# Shaping a minibinder for a ferric uptake regulation protein

The target is the ferric uptake regulation protein from Bacteroidota.

Target sequence: MTPNTFALIKATLNEYLAKKGLRRTEERYAILKEIYSREDHFEAEELYLAMKVKNFIVSRATVYNTLDLLVDCDLVIKHQFGNKISSRYEKAFERRQHDHLVCTDCQRVSEFCDPRLMNIQKMVGELMEADIHHHSLTFYASCLKKNCEHRKNAPETSSESNRKSN

Starting binder sequence: GESEERKRRIRELKRKFVEEMKRELEREFKKLGIKALVYGVPEEDKLSPQVGVIYEGATEEQLKKAHEIFIRVRLRYFIRFLKELEKIE

Predicted starting complex, target first:
């Protein structure tokens, strides 16, 4: 994460704290920074212990309450499993996941990112009691544009067959 | 009532910010030569305004830059949304 991006994450939290009449504390910023330095899903206890190892003096209560706050303001995603499995958390921004659309006519690949796919991933993981780390979604589609420049790059034999059927 | 009027104003504010965010993101991507479609996403349970993006033919380096811009612009608009939300509530 770049310093400019974290400054925006911190500013987002500050605006939410102001809206709720809550104090800005160095403990909350330290917890936020630790979360956004990670690329994994983690339990609240794991976060607390990681901060303790780094000599950050924060109580468990402060860590747990801050996680709830960050979920409420959309800076953290919470995954809830069945009664026997502790909840897991991850940063909501700066995810490095995108999905693909492949044109079967020319094999062009388009990348997309839609936040609703995280909702589906979260739901499946919660229902199956699985900590899903990532997904891969690829749509395969024909091009509906008649003058698509991408078709000109398709394999010759494939293009000739399609043109005769039109 | 007043509660329903505030909810309607919040929904309208969110739609406005989604449209502004789309225009800014498309401008930024165009400056970098990145062909992209940005669209609004209806997310009832999210506080922040939500958008999705589709890139066409971007290289891995272009996607890395686009992702950084996507995050920064969304955060800037979320901050502005929170400031305006306070005025309604």
């Amino acid at each position: 994460m770049t310093p400019n991006t974290f400054a925006l994450i911190k500013a987002t939290l500050n605006e939410y704290l102001a809206k709720k009449g809550l104090r800005r504390t160095e403990e909350r910023y330290a917890i936020l920074k630790e979360i956004y330095s990670r690329e994994d899903h983690f339990e609240a206890e794991e976060l607390y212990l990681a901060m303790k190892v780094k000599n950050f003096i924060v109580s468990r209560a402060t860590v747990y309450n801050t996680l709830d706050l960050l979920v409420d303001c959309d800076l953290v995603i919470k995954h809830q499993f069945g009664n026997k499995i502790s909840s897991r958390y991850e940063k909501a921004f700066e995810r490095r996941q995108h999905d693909h659309l492949v044109c079967t006519d020319c094999q062009r690949v388009s990348e997309f990112c839609d936040p609703r796919l995280m909702n589906i991933q979260k739901m499946v993981g919660e229902l199956m009691e699985a900590d899903i780390h990532h997904h891969s979604l690829t749509f395969y589609a024909s091009c509906l544009k008649k003058n698509c420049e991408h078709r000109k790059n398709a394999p010759e034999t494939s293009s000739e067959s399609n043109r005769k059927s039109n | 009532g007043e509660s329903e009027e505030r909810k309607r104003r919040i929904r309208e504010l969110k739609r406005k910010f989604v449209e502004e965010m789309k225009r800014e993101l498309e401008r930024e991507f165009k400056k970098l030569g990145i062909k992209a479609l940005v669209y609004g996403v209806p997310e009832e349970d999210k506080l922040s305004p939500q958008v999705g993006v589709i890139y066409e033919g971007a290289t891995e380096e272009q996607l890395k830059k686009a992702h950084e811009i996507f995050i920064r612009v969304r955060l800037r608009y979320f901050i502005r949304f929170l400031k305006e939300l306070e005025k309604i509530e």

All structures and binding effects here are computed estimates, which only experiments could confirm.

## 1. Val41 and Ile54

The starting binder, our first baseline, receives isoleucine in place of Val41 and leucine in place of Ile54. Here is the call: predicted binding is down. Residue 41 still meets target Pro115 and Arg116, and residue 54 target Phe112, but binder Glu43 loses its hydrogen bond to target Asn119. Even conservative changes of shape may disturb a neighbor. The baseline stays.

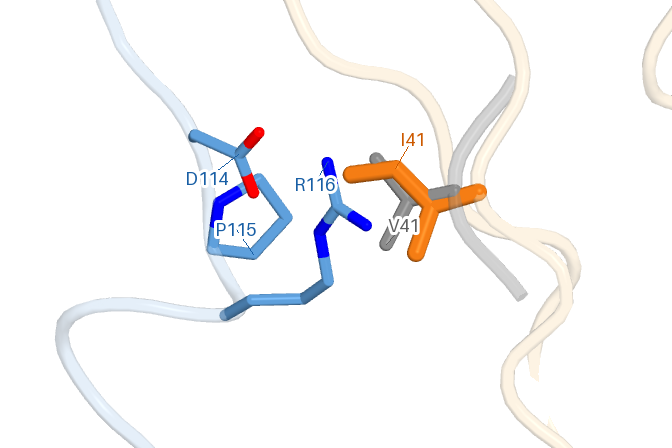
Isoleucine in place of Val41, with the old side chain gray, the new one orange, and target Asp114, Pro115 and Arg116 blue. In every panel, a dashed line is a polar contact in that particular model; the discussion ignores those that don't recur across predictions.

## 2. Leu75 and Phe78

With tyrosine in place of Leu75 and histidine in place of Phe78, the mutant looks, in prediction, like a far worse binder than the baseline. On the binder's second helix, Leu75 rests against target Leu8, Ile9 and Phe93, and Phe78 against target Thr12, Cys73 and Asp74. The mutant cannot be placed reliably, so we can only infer that this largely nonpolar patch resists the added bulk or polarity. Neither replacement is kept.

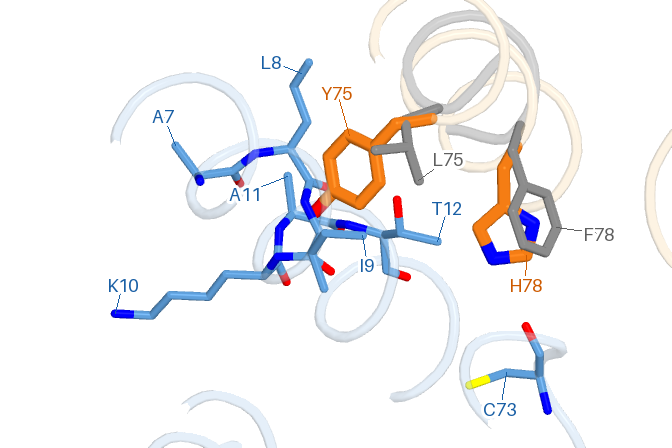
Tyrosine in place of Leu75 and histidine in place of Phe78, overlaid on the baseline pose near target Leu8, Ile9, Thr12 and Cys73.

## 3. Leu37, Glu43 and Phe78

Phenylalanine in place of Leu37, leucine in place of Glu43 and tyrosine in place of Phe78: a predicted improvement on this target. Binder Tyr78 keeps the old ring's contacts and adds a hydrogen bond to the backbone of target Cys73. Loop residue 43 trades its hydrogen bond with target Asn119 for packing against Pro115 and Arg116, while residue 37 has no consistent target partner either way. Both new interactions could contribute. This mutant becomes the baseline.

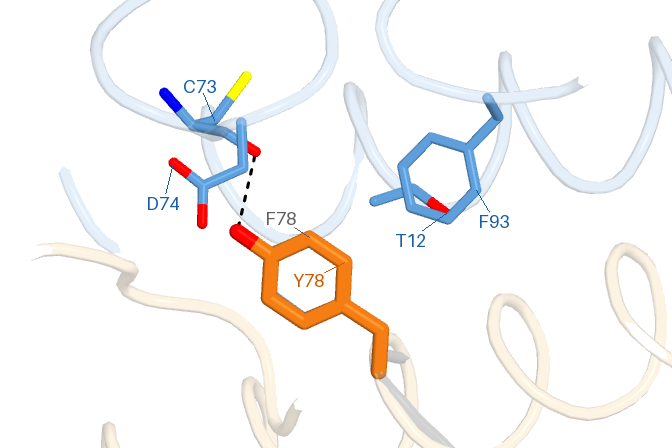
Tyrosine in place of Phe78, with target Thr12, Cys73, Asp74 and Phe93.

## 4. Val53, Leu75 and Glu86

Putting leucine in place of Val53, isoleucine in place of Leu75 and leucine in place of Glu86 is expected to yield a much looser binder. Residues 53 and 75 keep their partners, and residue 86 exchanges a like-charge approach to target Glu15 for contact with Lys19. Elsewhere, binder Leu47, His67 and Arg76 lose their packing with target Tyr16, Arg95 and Leu8, respectively. Altered branching may unsettle the wider fit. We keep the baseline.

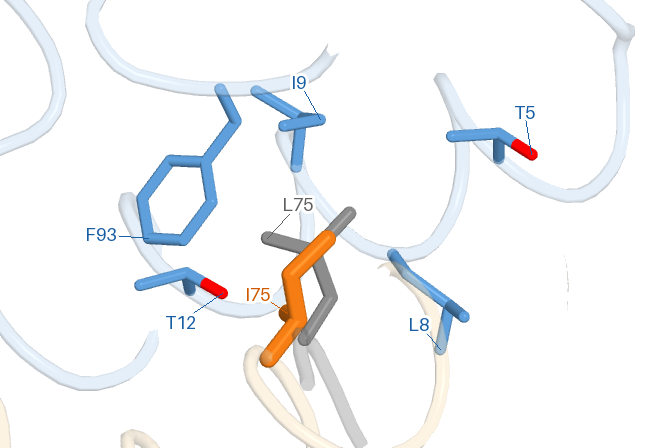
Isoleucine in place of Leu75, with target Leu8, Ile9 and Phe93.

## 5. Leu43, Tyr55 and Arg72

This mutant has phenylalanine in place of Leu43, alanine in place of Tyr55 and asparagine in place of Arg72; its computed classification is affinity-reducing. Phe43 additionally reaches target Asn119, and Asn72 hydrogen-bonds to target Thr5. Ala55 keeps the backbone bond to target Glu111 but has no ring to lay against it, and binder Leu82 leaves target Tyr16. The lost packing plausibly outweighs the gains, and the baseline stands.

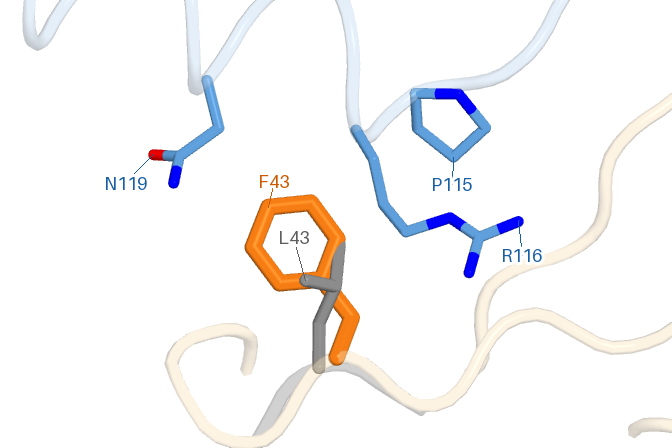
Phenylalanine in place of Leu43, with target Pro115, Arg116 and Asn119.

## 6. Leu47, Ala58 and Leu82

Here is the call for methionine in place of Leu47, phenylalanine in place of Ala58 and lysine in place of Leu82: predicted binding is sharply down. In the baseline both leucines touch target Tyr16, Leu47 also makes a backbone hydrogen bond with target Asp74, and Ala58 grazes target Glu111. No dependable arrangement emerges for the mutant, so disruption of the nonpolar cover over Tyr16 is only a guess. All three are dropped.

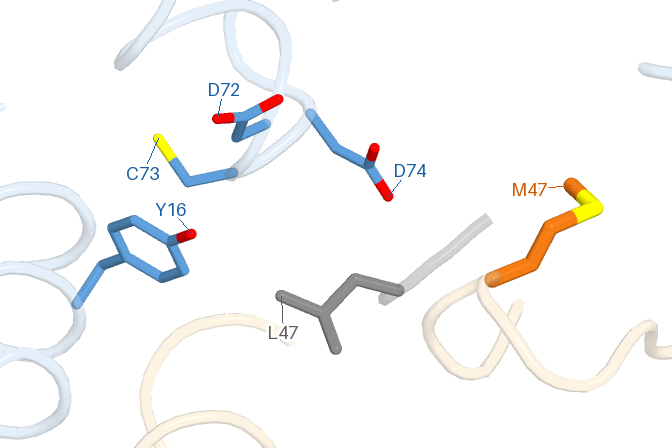
Methionine in place of Leu47, overlaid on the baseline pose near target Tyr16 and Asp74.

## 7. Gly40, Val53 and Tyr78

The mutant with proline in place of Gly40, isoleucine in place of Val53 and asparagine in place of Tyr78 is modelled as a worse binder than the baseline. Asn78 gives up the ring's packing and its bond to target Cys73, merely brushing target Phe93. Binder Ser48 also loses its hydrogen bonds to target Asp74. Asparagine is probably too short here, though proline may strain the binder's first strand too. The baseline is unchanged.

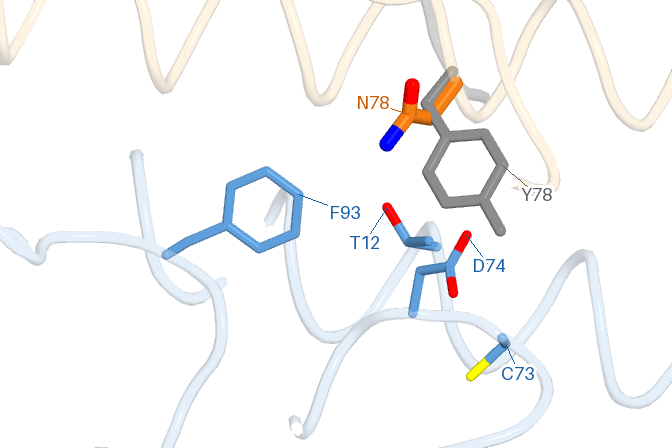
Asparagine in place of Tyr78, with target Thr12, Cys73, Asp74 and Phe93.

## 8. Val18 and Lys64

Alanine in place of Val18 and aspartate in place of Lys64: a predicted improvement. Where lysine had no lasting target contact, Asp64 on the second helix forms a salt bridge with target Arg96, although binder His67 loses its bond to the backbone of target Arg95. An acid plausibly suits this basic loop better. Residue 18, on the first helix, stays off the interface but could act indirectly. Both replacements enter the baseline.

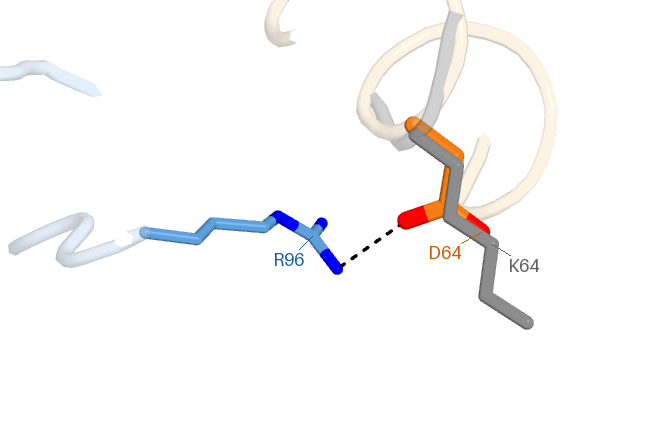
Aspartate in place of Lys64, with target Arg96.

## 9. Ile54, Tyr55 and Lys83

Leucine in place of Ile54, valine in place of Tyr55 and isoleucine in place of Lys83, applied together, are predicted to yield a looser binder. Leu54 adds contact with target Ser110, and Ile83 still meets target Glu15. Val55 preserves the strand's backbone bond but loses packing against target His98 and Glu111, while binder Lys46 leaves target Asp74. As with alanine earlier, the missing ring is a reasonable suspect. We retain the baseline.

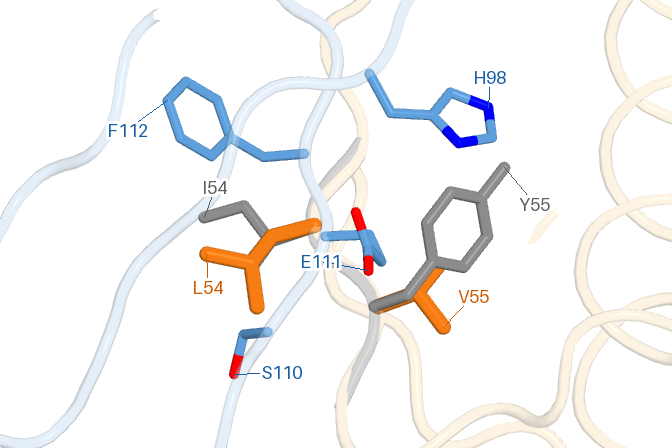
Leucine in place of Ile54 and valine in place of Tyr55, with target His98, Ser110, Glu111 and Phe112.

## 10. Arg9 and His67

The mutant carries glutamine in place of Arg9 and arginine in place of His67; its computed classification is affinity-enhancing. Histidine lay against target Arg96, whereas the longer arginine lies along target Arg95 and forms a salt bridge with Glu111. Binder Asp64 moves its bridge from Arg96 to Arg95, and binder Glu68 gains a hydrogen bond to target Thr2. This charge network is the likely explanation, though Gln9, off the interface, is not tested separately. Both are carried forward.

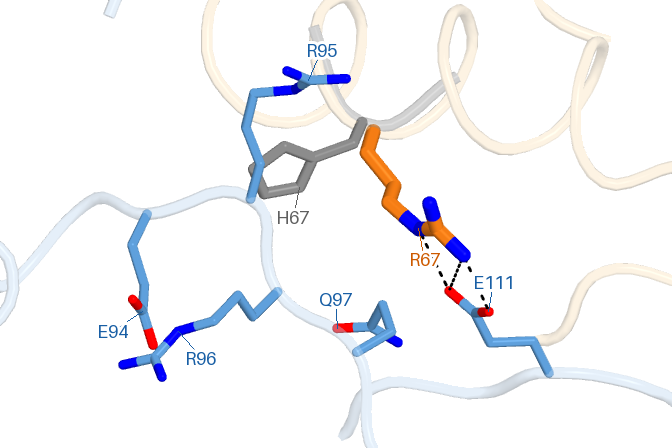
Arginine in place of His67, with target Arg95, Arg96 and Glu111.

## 11. Val53 and Glu89

For isoleucine in place of Val53 and isoleucine in place of Glu89, the call is that predicted binding is down. Residue 53 keeps its backbone bond to target Cys113, but the binder's last residue can no longer form a salt bridge with target Lys19. Binder Glu68 also loses its bond to target Thr2. Lost charge pairing or extra bulk in the strand could be responsible. The baseline holds.

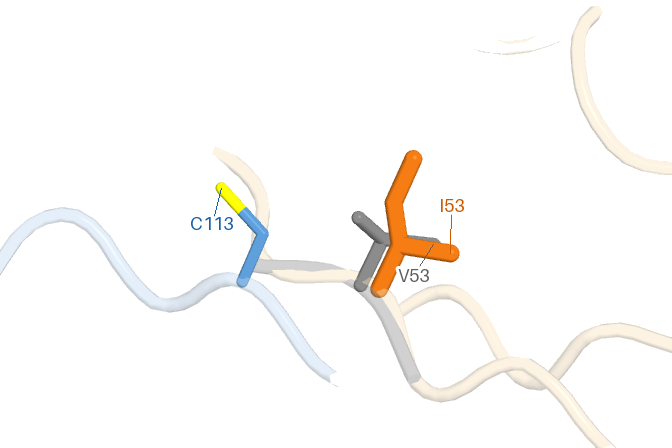
Isoleucine in place of Val53, with target Cys113.

## 12. Leu63, Leu75 and Lys83

With lysine in place of Leu63, isoleucine in place of Leu75 and histidine in place of Lys83, the modelled mutant looks like a far worse binder than the baseline. Residue 63 leaves target Glu111, residue 75 loses target Ile9, and residue 83 scarcely reaches target Glu15. The whole binder shifts, its Tyr39 moving from target Asp114 to Gln97. Weakened anchoring along the helix may allow this slide. Nothing is kept.

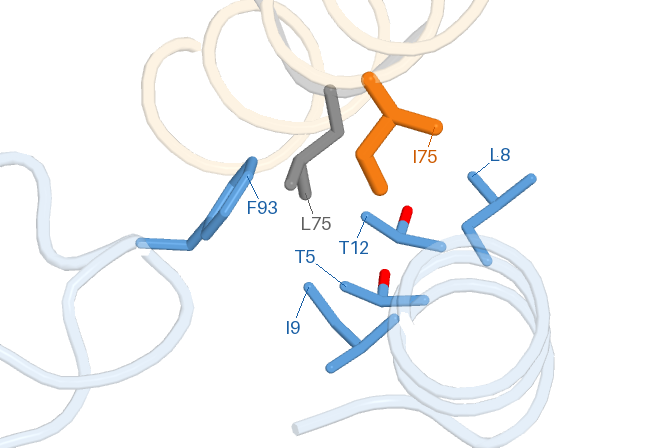
Isoleucine in place of Leu75, with target Thr5, Leu8, Ile9, Thr12 and Phe93.

## 13. Glu56 and Glu86

Aspartate in place of Glu56 and leucine in place of Glu86: a probable wash, by prediction. Asp56 turns a glancing contact with target Arg108 into a salt bridge and a backbone hydrogen bond. Leu86 removes a negative charge near target Glu15 and leans on target Lys19. Both look attractive, so the contacts do not explain the lack of gain. The baseline remains.

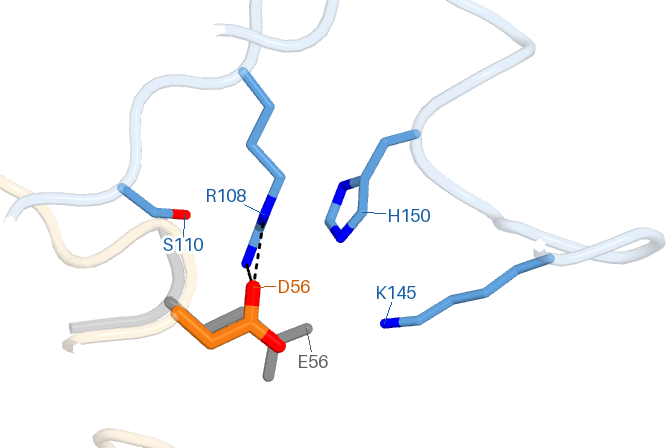
Aspartate in place of Glu56, with target Arg108, Ser110 and Lys145.

## 14. Val41 and Arg74

Phenylalanine in place of Val41 and tryptophan in place of Arg74 are expected to yield a much looser binder. Phe41 adds target Asp114 to its partners, and Trp74 still meets target Phe93. However, binder Leu43 loses target Pro115, binder Arg72 loses target Thr5, and binder Asp64 loses its backbone bond with target Arg95. The large rings may hold their neighbors away from the surface. We discard both.

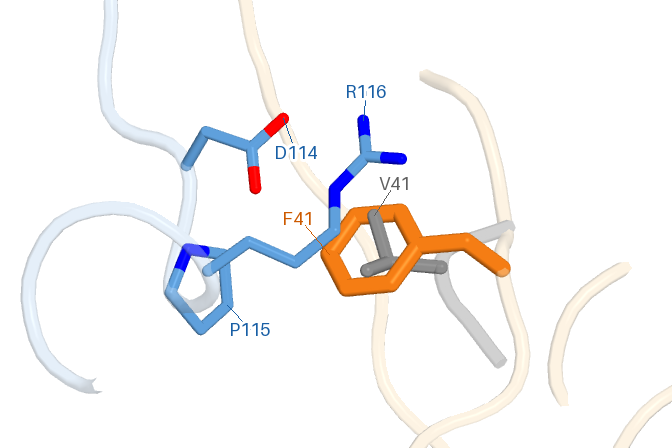
Phenylalanine in place of Val41, with target Asp114, Pro115 and Arg116.

## 15. Lys46 and Gln50

This mutant has histidine in place of Lys46 and methionine in place of Gln50; its computed classification is affinity-reducing. Both sit in a binder loop. His46 retains contact with target Asp74, Met50 settles against target Pro115 where glutamine only skimmed it, and binder Leu43 reaches target Arg116. These contacts offer no clear reason for the decline. The baseline stays.

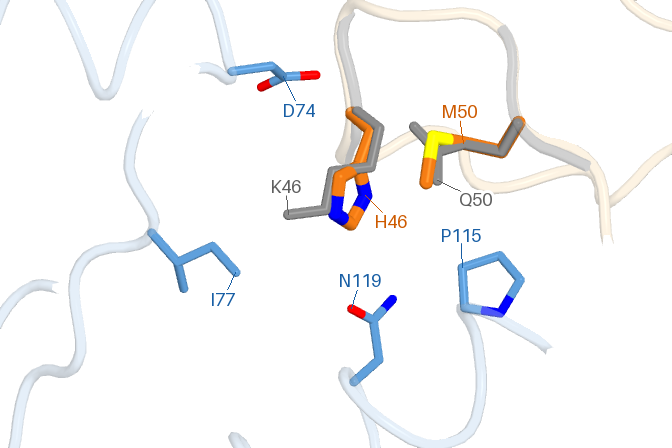
Histidine in place of Lys46 and methionine in place of Gln50, with target Asp74 and Pro115.

## 16. Val41, Arg67 and Arg76

Here is the call for leucine in place of Val41, lysine in place of Arg67 and valine in place of Arg76: predicted binding is down. Residues 41 and 76 keep their partners. Lys67 touches target Arg95 and His98 but lacks the salt bridge to Glu111, and binder Arg74 now approaches the like charge of target Arg96. Arginine's reach and shape at 67 may matter beyond its charge. We keep the baseline.

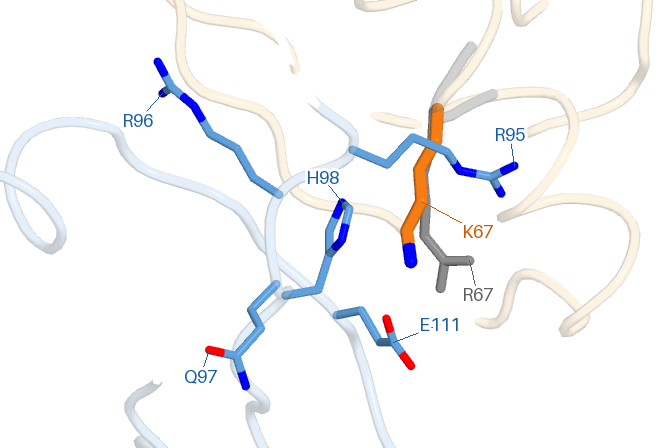
Lysine in place of Arg67, with target Arg95, His98 and Glu111.

## 17. Asp45 and Leu75

The mutant with glutamine in place of Asp45 and glutamine in place of Leu75 is predicted to be a far worse binder than the baseline. Its position on the target is too uncertain to read contacts from. Since Asp45 hardly reaches target Asn119, while Leu75 sits among target Leu8, Ile9 and Phe93, a polar amide in that oily patch is the likelier cause. Neither is retained.

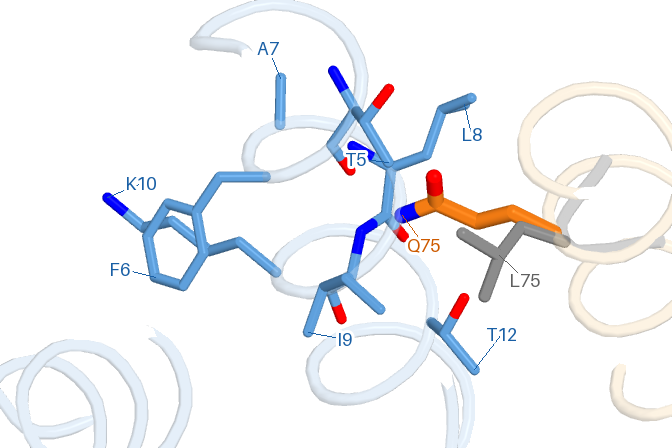
Glutamine in place of Leu75, overlaid on the baseline pose near target Leu8, Ile9 and Thr12.

## 18. Asp45, Arg72 and Arg74

Glutamate in place of Asp45, valine in place of Arg72 and valine in place of Arg74: a large predicted impairment. Glu45 gains a hydrogen bond to target Asn119, but Val72 loses target Thr5, and Val74 only grazes target Phe93, which binder Ile71 also leaves. Valine lacks arginine's long aliphatic stem and is less suited to helices, so both packing and helix stability may suffer. The baseline stands.

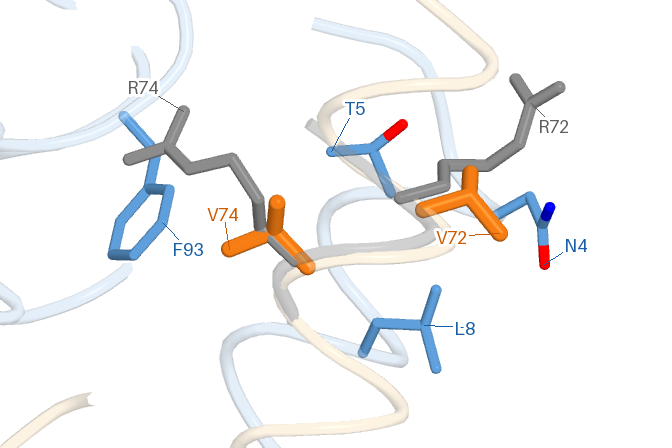
Valine in place of Arg72 and of Arg74, with target Thr5, Leu8 and Phe93.

## What this target wants from a binder

The best design is mutant 10, predicted to bind far better than the start. It carries the new residues Gln9, Ala18, Phe37, Leu43, Asp64, Arg67 and Tyr78.

Final binder sequence: GESEERKRQIRELKRKFAEEMKRELEREFKKLGIKAFVYGVPLEDKLSPQVGVIYEGATEEQLDKAREIFIRVRLRYYIRFLKELEKIE

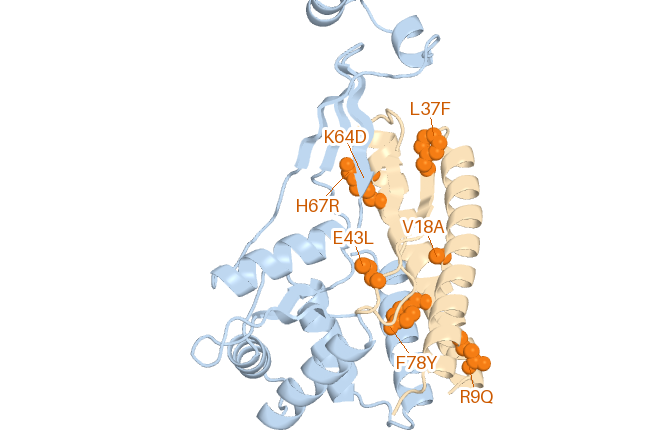
The final complex, with the target pale blue, the binder pale orange and side chains that differ from the start as orange spheres.

Because replacements come in groups, preferences at single positions are inferences. Along the binder's second helix, the predictions favor leucine at 75 against target Leu8, Ile9 and Phe93, long side chains at 72 and 74, and tyrosine at 78 for packing plus a bond to target Cys73. Binder leucines 47 and 82 cover target Tyr16. They also favor complementary charges: aspartate at 64 for target Arg95, arginine at 67 for target Glu111, and glutamate at 89 for target Lys19.

The binder's second strand pairs with the backbone of target Glu111 and Cys113, and fares best with Val53, Ile54 and the ring of Tyr55. Near target Pro115, the favored binder residues are the aliphatic Val41 and Leu43.

The predictions argue against polar or beta-branched residues at 75, small ones at 55 or 78, and extra bulk at 41 or 53. They also caution against counting on a new contact, which often brings no gain and can come with losses elsewhere in the interface.